A tryptophan in a loop between helices was the most distinctive residue of this site on a YozE SAM-like domain-containing protein from Sphingomonadales. The binder designed against it was an antibody Fv, made of heavy and light variable domains. Every structure and binding outcome here was predicted by computation, not measured.

The target sequence: MPFGQWLAEIAEINGDLHSLIMFSRADPLFPRDGEPDAVRSRLQSVWADQDLLPVVDEAERLWRSTCQGDSSGVTPSGKLRK

The starting Fv: VH: QVQLVQSGAEVKKPGSSVKVSCKASGGTISNGPISWVRQAPGQGLEWMGWIIADYDETNYAQKFQGRVIITADESSNTAYMELNSLKSEDTAVYYCAKGQNYKVYYDGRSKYEYTEIWGQGTMVTVSS VL: DIVLTQTPLSLPVSLGDQASISCRSSQSLDDNPPFTMFHWYLQKPGQSPKLLIYKISNRVSGVPDRFSGSGSGTDFTLKISRVEAEDLGVYFCSQFSLFTGVTFGAGTKLELK

Modelled complex:
């Protein structure tokens, strides 16, 4: 499962990832097919709360421990960068 | 470091259009929105909209929806704001502004800090 | 839309005074995480606005520590512990919403008596 999709679909909303999960669901252009770096790029481009960038580091650690190494090159639907 | 340099002052007639440019140097117009903000003489600041050049993604204040067009040309590192159907009430200084995030290291850790760069402003006078 | 109401609109001071500027939001900014941020700007005469404080209380690099921001919910405050001549100008509060845009307060003119 791609990182972006995994993040948007996590059932647990409470805790350290809450704000990042809420952003991933609210942003119509969130990179659901994206790897962690695509998520970082989106946050930087839209100028999301800077404190979310370290939260991506923690989310990536959790994603790799549960989904192990499948950094899927497949990008789901959404507007691409030009 | 990053600088935003805007095009020069303009005098316009009612009903015409104006296009103000905002060129970045020492940095890029990507990686964060570029906002356009105006200030009528003796008045406060009024946000008009922004562009996220990375995605060609715009967001306009409701007051300007349908009259403003914000564009960006990454190859020239320049953003543009076009305001149509000008009225005397549009007489103002027009600013572009861009935020930037910086990663800083301290005590074996890192955090992001933030700053903003504003252009010098462009006076647009609308008179008959 | 979020409306920001600044008080006072004019703040006459003597150099060395403490100054305090209030900004009140029409909606709680705590209730829209992570979407809404609150900032303070200074515009000196004849200059573009400059960011002083971002995300309520964080000073931009190079801003002296005599400036402090605080608040939550709907109520926000900028304080200057000892006003210097370089601090004179118009202060604006601002909210930045990732999906709906930016609004500014009407400004507070900090000026000598």
């Amino acid at each position: 499962m791609p990182f972006g999709q995994w993040l948007a679909e996590i059932a647990e909303i409470n805790g350290d990832l809450h704000s990042l999960i809420m952003f991933s669901r609210a942003d119509p252009l969130f990179p659901r097919d994206g790897e962690p770096d695509a998520v970082r790029s989106r946050l930087q481009s839209v100028w999301a709360d800077q404190d979310l960038l370290p939260v991506v580091d923690e989310a990536e650690r959790l994603w790799r421990s549960t989904c192990q190494g499948d950094s899927s090159g497949v990008t789901p639907s959404g507007k691409l960068r030009k | 470091q990053v600088q935003l340099v805007q095009s020069g002052a303009e005098v316009k007639k009612p009903g015409s259009s104006v296009k103000v440019s905002c060129k970045a140097s020492g940095g890029t117009i990507s990686n964060g929105p570029i906002s356009w903000v105006r200030q009528a003489p003796g008045q406060g600041l009024e946000w008009m909209g922004w562009i996220i050049a990375d995605y060609d993604e715009t967001n306009y204040a409701q007051k300007f929806q349908g009259r403003v067009i914000i564009t960006a040309d990454e190859s020239s590192n320049t953003a543009y704001m076009e305001l149509n159907s000008l009225k005397s009430e549009d007489t103002a200084v027009y600013y572009c502004a861009k935020g930037q995030n910086y990663k800083v290291y301290y005590d074996g850790r890192s955090k992001y800090e933030y700053t903003e760069i504003w252009g010098q402003g462009t006076m647009v006078t609308v008179s008959s | 839309d979020i409306v920001l109401t600044q008080t006072p609109l004019s703040l006459p001071v003597s150099l060395g005074d403490q100054a305090s500027i209030s900004c009140r939001s029409s909606q709680s900014l705590d209730d829209n995480p992570p979407f809404t941020m609150f900032h303070w700007y200074l515009q000196k005469p004849g200059q573009s606005p400059k960011l002083l404080i971002y995300k309520i209380s964080n000073r931009v690099s190079g801003v002296p520590d005599r400036f402090s921001g605080s608040g939550s919910g709907t109520d926000f405050t900028l304080k200057i512990s000892r006003v210097e001549a370089e601090d004179l100008g118009v202060y604006f509060c601002s909210q930045f919403s990732l999906f709906t845009g930016v609004t500014f307060g009407a400004g507070t003119k900090l000026e000598l008596k």

Numbering runs sequentially along each chain. Binder residues are marked heavy or light, and all others belong to the target.

In the starting model, that tryptophan, W47, lay against heavy P33, heavy Y114 and light F96. Light-chain loops covered the helix bearing M22, F23 and A26. Salt bridges joined heavy E57 to R42, and light K55 to D49 and D51. This design served as the first running best.

## Round 1: CDR-H3 and CDR-L3

Carrying heavy N101->H + light L98->I, the binder was predicted to be about as strong as the running best, which stayed in place. The histidine kept the asparagine's contact with Q50 and also reached W47. The isoleucine held on to F23 and V46 but lost A48. A gain and a loss may have cancelled, or neither may have mattered much.

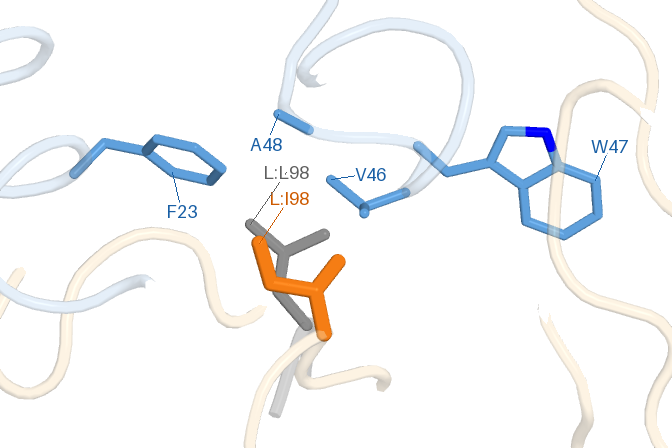
Light L98->I beside F23, V46, W47 and A48, with the old side chain gray, the new one orange and target residues blue. Only one of the repeated predictions is pictured each time, with dashes for its possible hydrogen bonds; the discussion ignores those that don't recur across predictions.

## Round 2: Heavy 56 and 99

The change was heavy D56->E + heavy G99->I, and the modelled hold was neither tighter nor looser, so it was set aside. Neither acid at heavy 56 engaged the target steadily. Isoleucine rested against W47, which glycine had only grazed, and light F99 picked up P28, but the added contact brought no clear benefit.

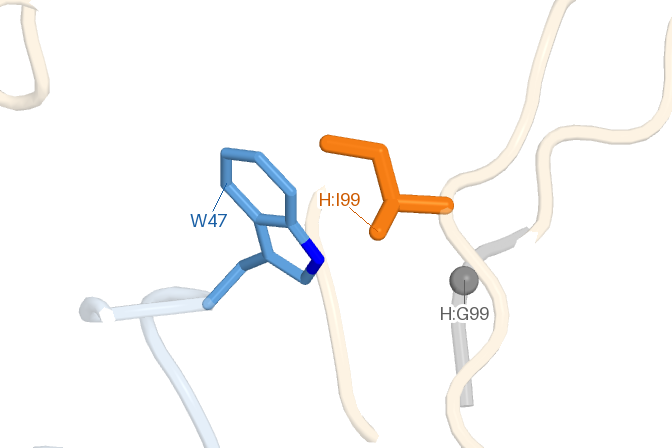
Heavy G99->I next to target W47.

## Round 3: Neighbours in CDR-L3

With light L98->E + light F99->L, the predicted interaction was far weaker than that of the running best. Light L98 had covered F23, V46 and A48, while light F99 had met A26 and D27. The variant could not be placed reliably. Burying a charge in a nonpolar patch was a plausible cost, though losing the aromatic ring may also have hurt.

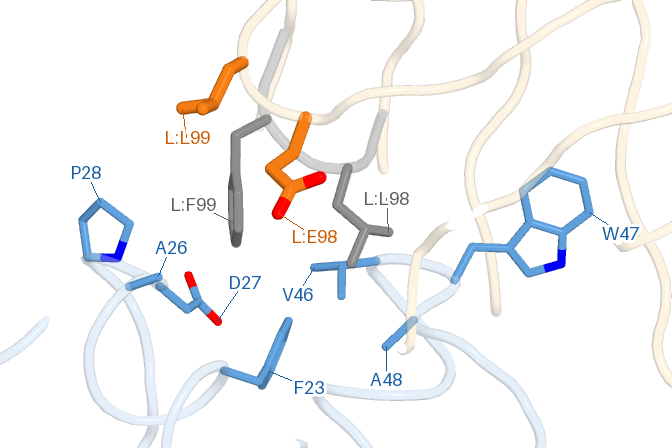
Light L98->E + light F99->L laid onto the earlier pose, near F23, A26, D27, V46 and A48.

## Round 4: Heavy 113 and 115

Versus the running best, heavy E113->S + heavy T115->L was predicted to bind far worse. Heavy E113 had only brushed Q50, and heavy T115 had no lasting target contact. The variant's binding position was uncertain, and the old contacts did not explain the drop. These residues may have helped shape CDR-H3.

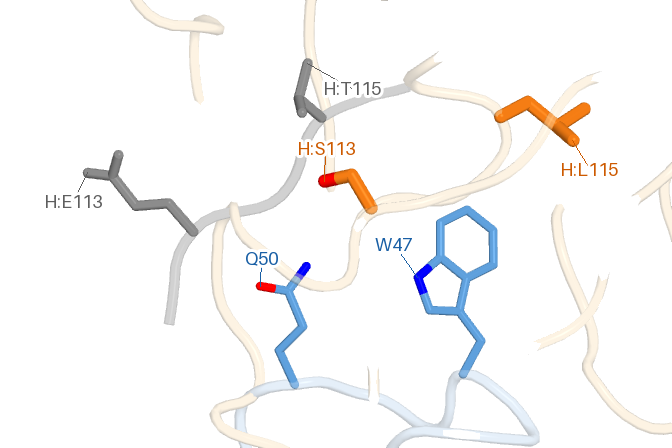
Heavy E113->S + heavy T115->L superimposed on the earlier pose, with W47 and Q50.

## Round 5: Two aromatic positions

Heavy Y55->A + light F35->E decreased the binder's computed affinity. The tyrosine had leaned on R42 and S45, and the phenylalanine on the nonpolar M22, F23 and A26. No dependable complex emerged, but alanine would offer much less surface, and glutamate would be a poor partner for that greasy helix face.

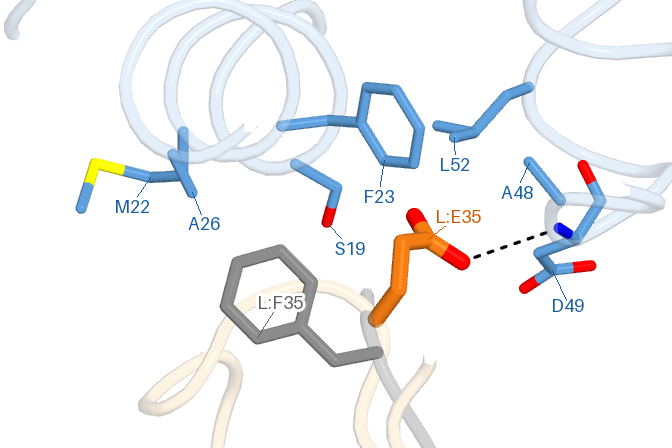
Light F35->E with target residues including M22, F23 and A26.

## Round 6: Heavy 115 and light 98

Carrying heavy T115->L + light L98->Y, the Fv was expected to be a far weaker binder than the running best. Its placement was unresolved. Tyrosine may have been too bulky for the leucine's spot against F23, V46 and A48. However, heavy T115->L had now featured in two large losses, so it remained a suspect despite the threonine's lack of steady contact.

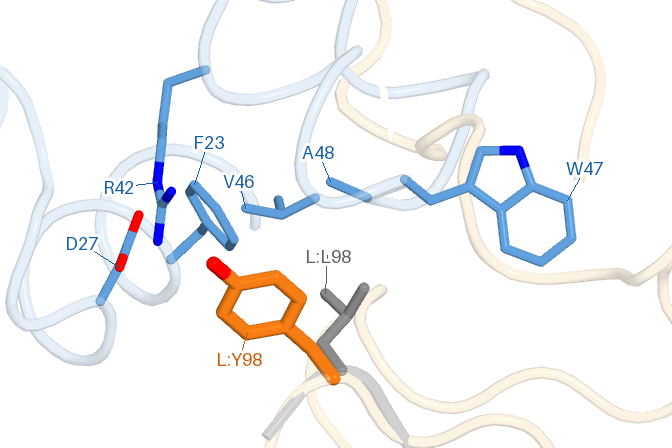
Light L98->Y overlaid on the earlier pose, near F23, V46, W47 and A48.

## Round 7: Two positive charges

The mutations were heavy D54->K + light Y54->R, and the predicted hold stayed about the same. In CDR-H2, lysine traded the aspartate's hydrogen bond to S45 for one to S41. In the light framework, arginine formed a salt bridge with D51, where tyrosine had skimmed Q50. Polar bonds must compete with water, which may explain the lack of gain. The starting design remained the running best.

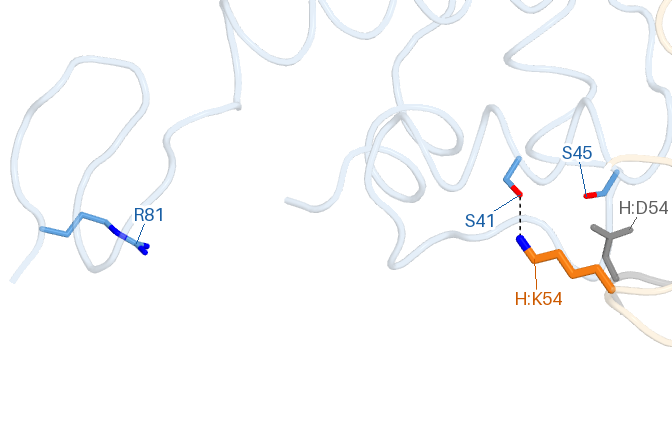
Heavy D54->K with target S41, S45 and R81.

## Round 8: Heavy 54 and 99

With heavy D54->Y + heavy G99->V, the modelled interaction was weaker than that of the running best. The pair removed the aspartate bonded to S45 and put a branched side chain near W47. Without a trustworthy structure the cause was unclear, especially as both positions had tolerated larger residues in other pairings.

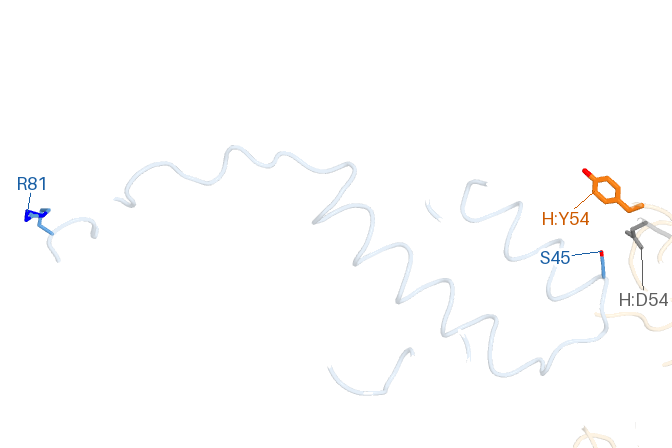
Heavy D54->Y near target S45 and R81.

## Round 9: Heavy 101 and 114

Versus the running best, heavy N101->I + heavy Y114->F was predicted to bind far better, and both mutations were carried forward. Asparagine had met only Q50, whereas isoleucine lay against Q44, W47, Q50 and L53. Phenylalanine kept the tyrosine's contacts with W47 and Q50 while shedding its hydroxyl.

Nearby, the heavy Q100 backbone gained a hydrogen bond to W47, light L51 reached the same tryptophan, and light M37 met A48. A more hydrophobic CDR-H3 probably let the target loop settle more snugly between the chains, though neither mutation could be credited alone.

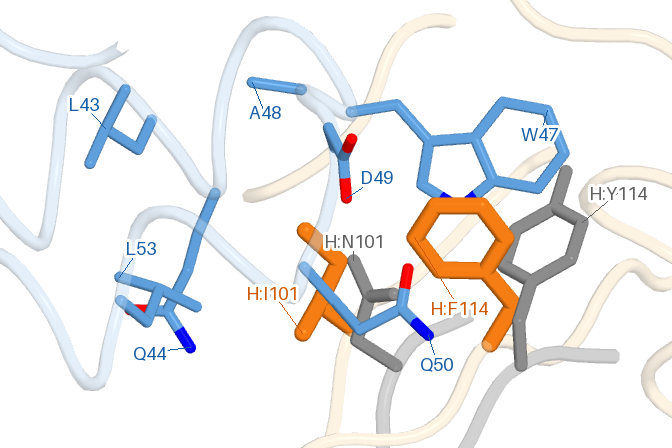
Heavy N101->I + heavy Y114->F among target residues including Q44, W47, Q50 and L53.

## Round 10: Two heavy-chain tyrosines

Heavy Y55->I + heavy Y112->S sharply decreased predicted affinity relative to the new running best. Heavy Y55 had spanned L29, R42 and S45, while heavy Y112 had covered Q50, L53 and P54. The variant found no convincing position on the target, perhaps because smaller side chains could not replace those broad rings.

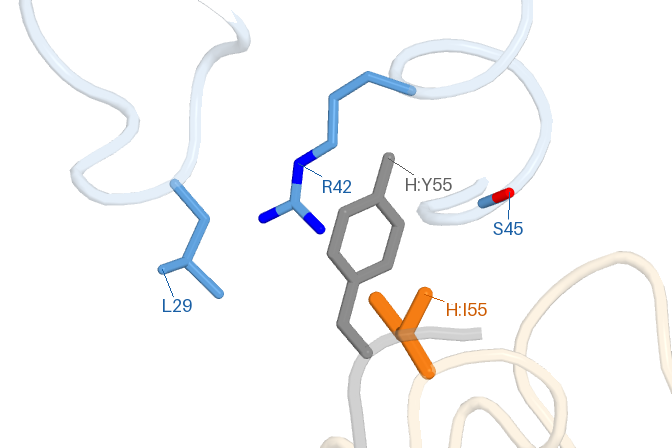
Heavy Y55->I beside L29, R42 and S45.

## Round 11: Heavy 55 and light 34

Carrying heavy Y55->L + light P34->V, the binder was predicted to be far weaker than the running best. Its contacts could not be read with confidence. Leucine removed the ring beside L29, R42 and S45. The proline had only marginal contact with S19, but its rigidity may have supported CDR-L1.

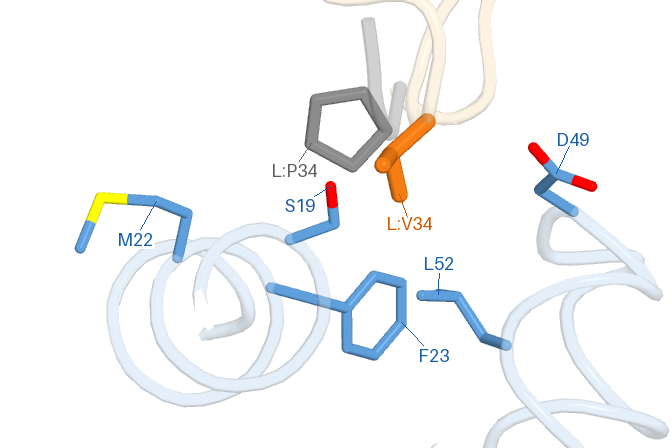
Light P34->V with S19, M22, F23, D49 and L52.

## Round 12: Heavy 33 and 112

The change was heavy P33->L + heavy Y112->H, and the computed hold became looser. In CDR-H1, leucine kept the W47 contact, added V46 and made a backbone-to-backbone hydrogen bond with S45, while light F99 gained P28. But histidine lost P54, heavy I101 lost Q44 and L53, and the heavy Q100 bond to W47 disappeared. The losses along CDR-H3 apparently outweighed the gains.

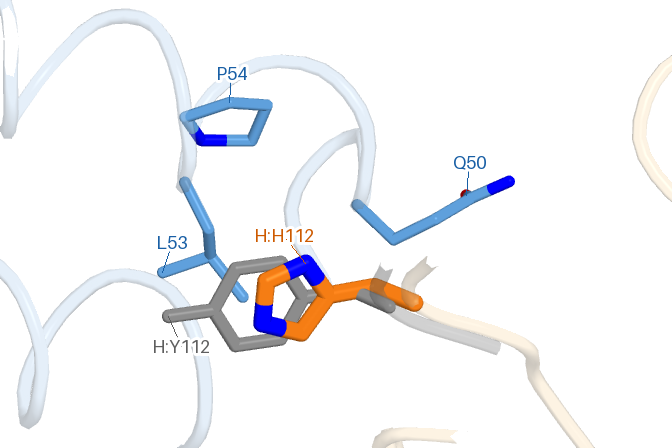
Heavy Y112->H near Q50, L53 and P54.

## Round 13: Heavy 101 and 114 revisited

With heavy I101->L + heavy F114->Y, the predicted interaction was far weaker than that of the running best. Both residues still touched W47, but both lost Q50, and leucine also lost L53. The heavy Q100 hydrogen bond went too, as did contacts from heavy Y112 to P54 and heavy E116 to W47, although light F35 gained M22. Moving a methyl branch and restoring a hydroxyl were small chemical changes, which suggested a closely fitted region.

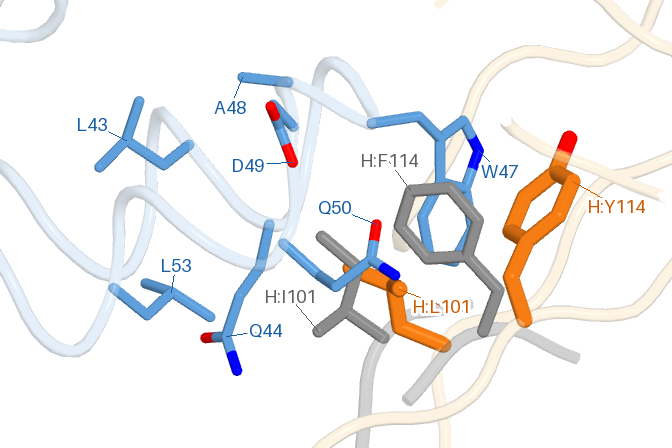
Heavy I101->L + heavy F114->Y around Q44, W47, Q50 and L53.

## Round 14: CDR-H1 and the light framework

Versus the running best, heavy G32->D + light Y54->S was expected to bind far worse. The glycine had just grazed Q44 and S45, and the tyrosine Q50. Such faint contacts did not explain the result, and the variant gave no reliable bound structure. Heavy 32 may have had little room for a side chain.

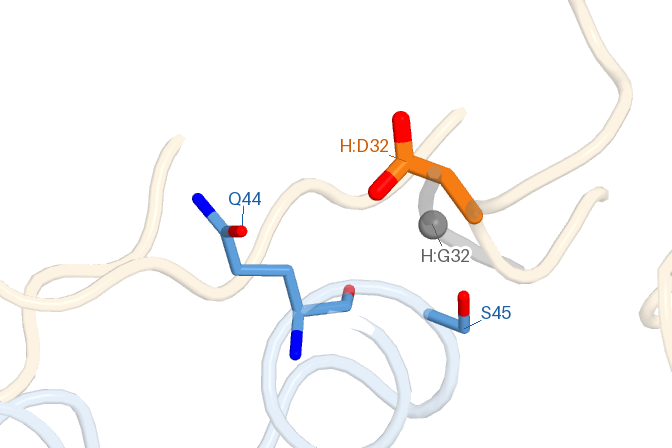
Heavy G32->D laid onto the earlier pose, beside Q44 and S45.

## Round 15: Two added hydroxyls

Heavy G99->S + light F96->Y increased predicted affinity, and the variant became the running best. Serine made fuller contact with W47 than glycine had. Tyrosine kept a ring against W47 and added a hydrogen bond to the V46 backbone. Light L98 gained A48 and light F99 gained F23, while heavy D54 lost its bond to S45. Together, these modest additions seemed to refine the fit around the tryptophan.

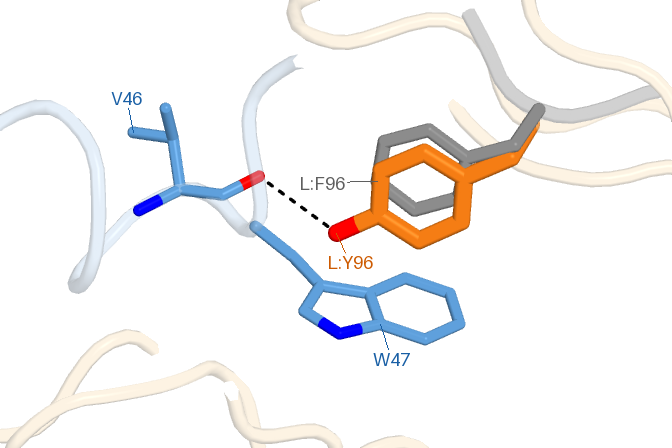
Light F96->Y with target V46 and W47.

## Round 16: Heavy 115 and light 54

Carrying heavy T115->S + light Y54->A, the binder was predicted to be stronger than the running best, and took its place. Serine only brushed W47, as threonine had, and alanine gave up the tyrosine's slight contact with Q50. Elsewhere, light F99 reached P28. The contacts offered little explanation, though trimming side chains may have eased crowding.

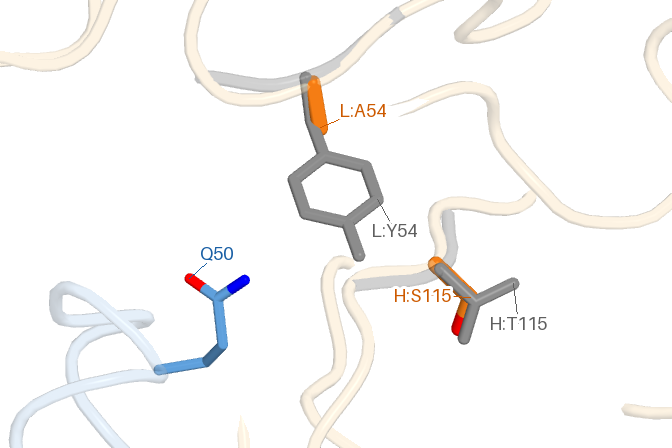
Heavy T115->S + light Y54->A with target Q50.

## Round 17: Heavy 32 and 99

The mutations were heavy G32->Y + heavy S99->G, and the modelled hold was far looser. Tyrosine rested on Q44 and heavy P33 gained V46, but the restored glycine scarcely reached W47. Light P34 lost D49, and light K55 lost its packing and hydrogen bond with Q50. These light-chain losses suggested that the Fv had shifted on the target.

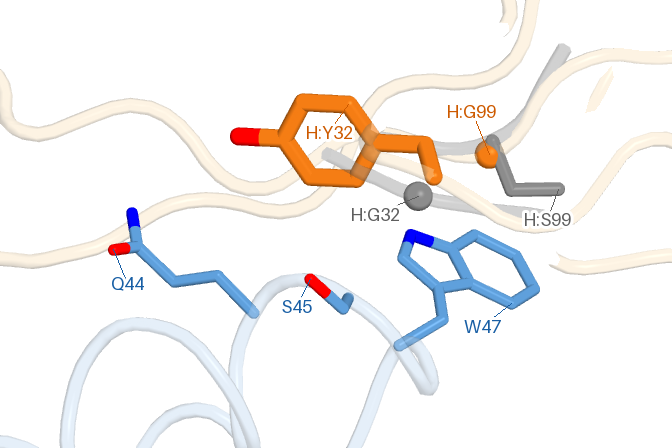
Heavy G32->Y + heavy S99->G near Q44, S45 and W47.

## Round 18: Heavy 33 and 99

With heavy P33->Q + heavy S99->I, the computed interaction was far weaker than that of the running best. Proline had sat against W47, whereas glutamine merely skimmed S45, V46 and W47. Isoleucine kept contact with W47, but the heavy Q100 hydrogen bond vanished, and heavy Y55 lost L29 and S45. Since this isoleucine had been tolerated in round 2, the likely cause was either the glutamine or an interface that now had less room.

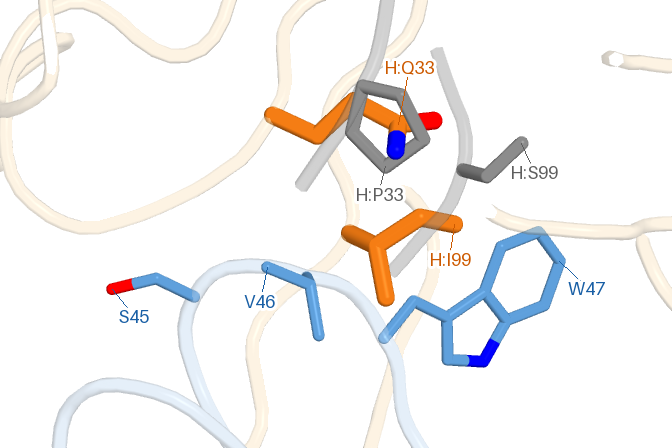
Heavy P33->Q + heavy S99->I beside S45, V46 and W47.

## The resulting design

The overall best came from round 16 and was predicted to bind far better than the start, with a confidently modelled interface. It carried heavy G99->S + heavy N101->I + heavy Y114->F + heavy T115->S + light Y54->A + light F96->Y.

Its sequence: VH: QVQLVQSGAEVKKPGSSVKVSCKASGGTISNGPISWVRQAPGQGLEWMGWIIADYDETNYAQKFQGRVIITADESSNTAYMELNSLKSEDTAVYYCAKSQIYKVYYDGRSKYEFSEIWGQGTMVTVSS VL: DIVLTQTPLSLPVSLGDQASISCRSSQSLDDNPPFTMFHWYLQKPGQSPKLLIAKISNRVSGVPDRFSGSGSGTDFTLKISRVEAEDLGVYFCSQYSLFTGVTFGAGTKLELK

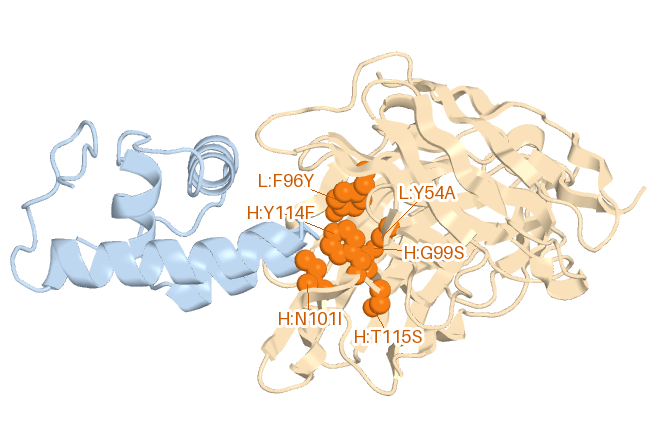
The whole final complex, with the target pale blue, the binder pale orange and side chains that differ from the start as orange spheres.

## What this target wants

The predictions favored a close, largely hydrophobic enclosure for W47 and its loop. That meant proline at heavy 33, isoleucine at heavy 101, phenylalanine at heavy 114 and a small serine at heavy 99, with hydrogen bonds from the heavy Q100 backbone and light Y96. Small residues at heavy 115 and light 54 helped as a pair.

Around that centre, the favored designs kept aromatic rings at heavy 55, against R42 and S45, and at heavy 112, against Q50, L53 and P54. Nonpolar light F35, light L98 and light F99 covered the F23 patch. Charges had matching partners, with heavy E57 facing R42 and light K55 facing D49 and D51.

The predictions disfavored variants that shrank those rings, put glutamate against the F23 patch, replaced heavy G32, heavy P33 or light P34, or placed leucine at heavy 115. Because mutations came in pairs, each single-position preference remained an inference. An extra contact or salt bridge was not enough in itself, and the largest predicted gain came when both chains closed more fully around W47.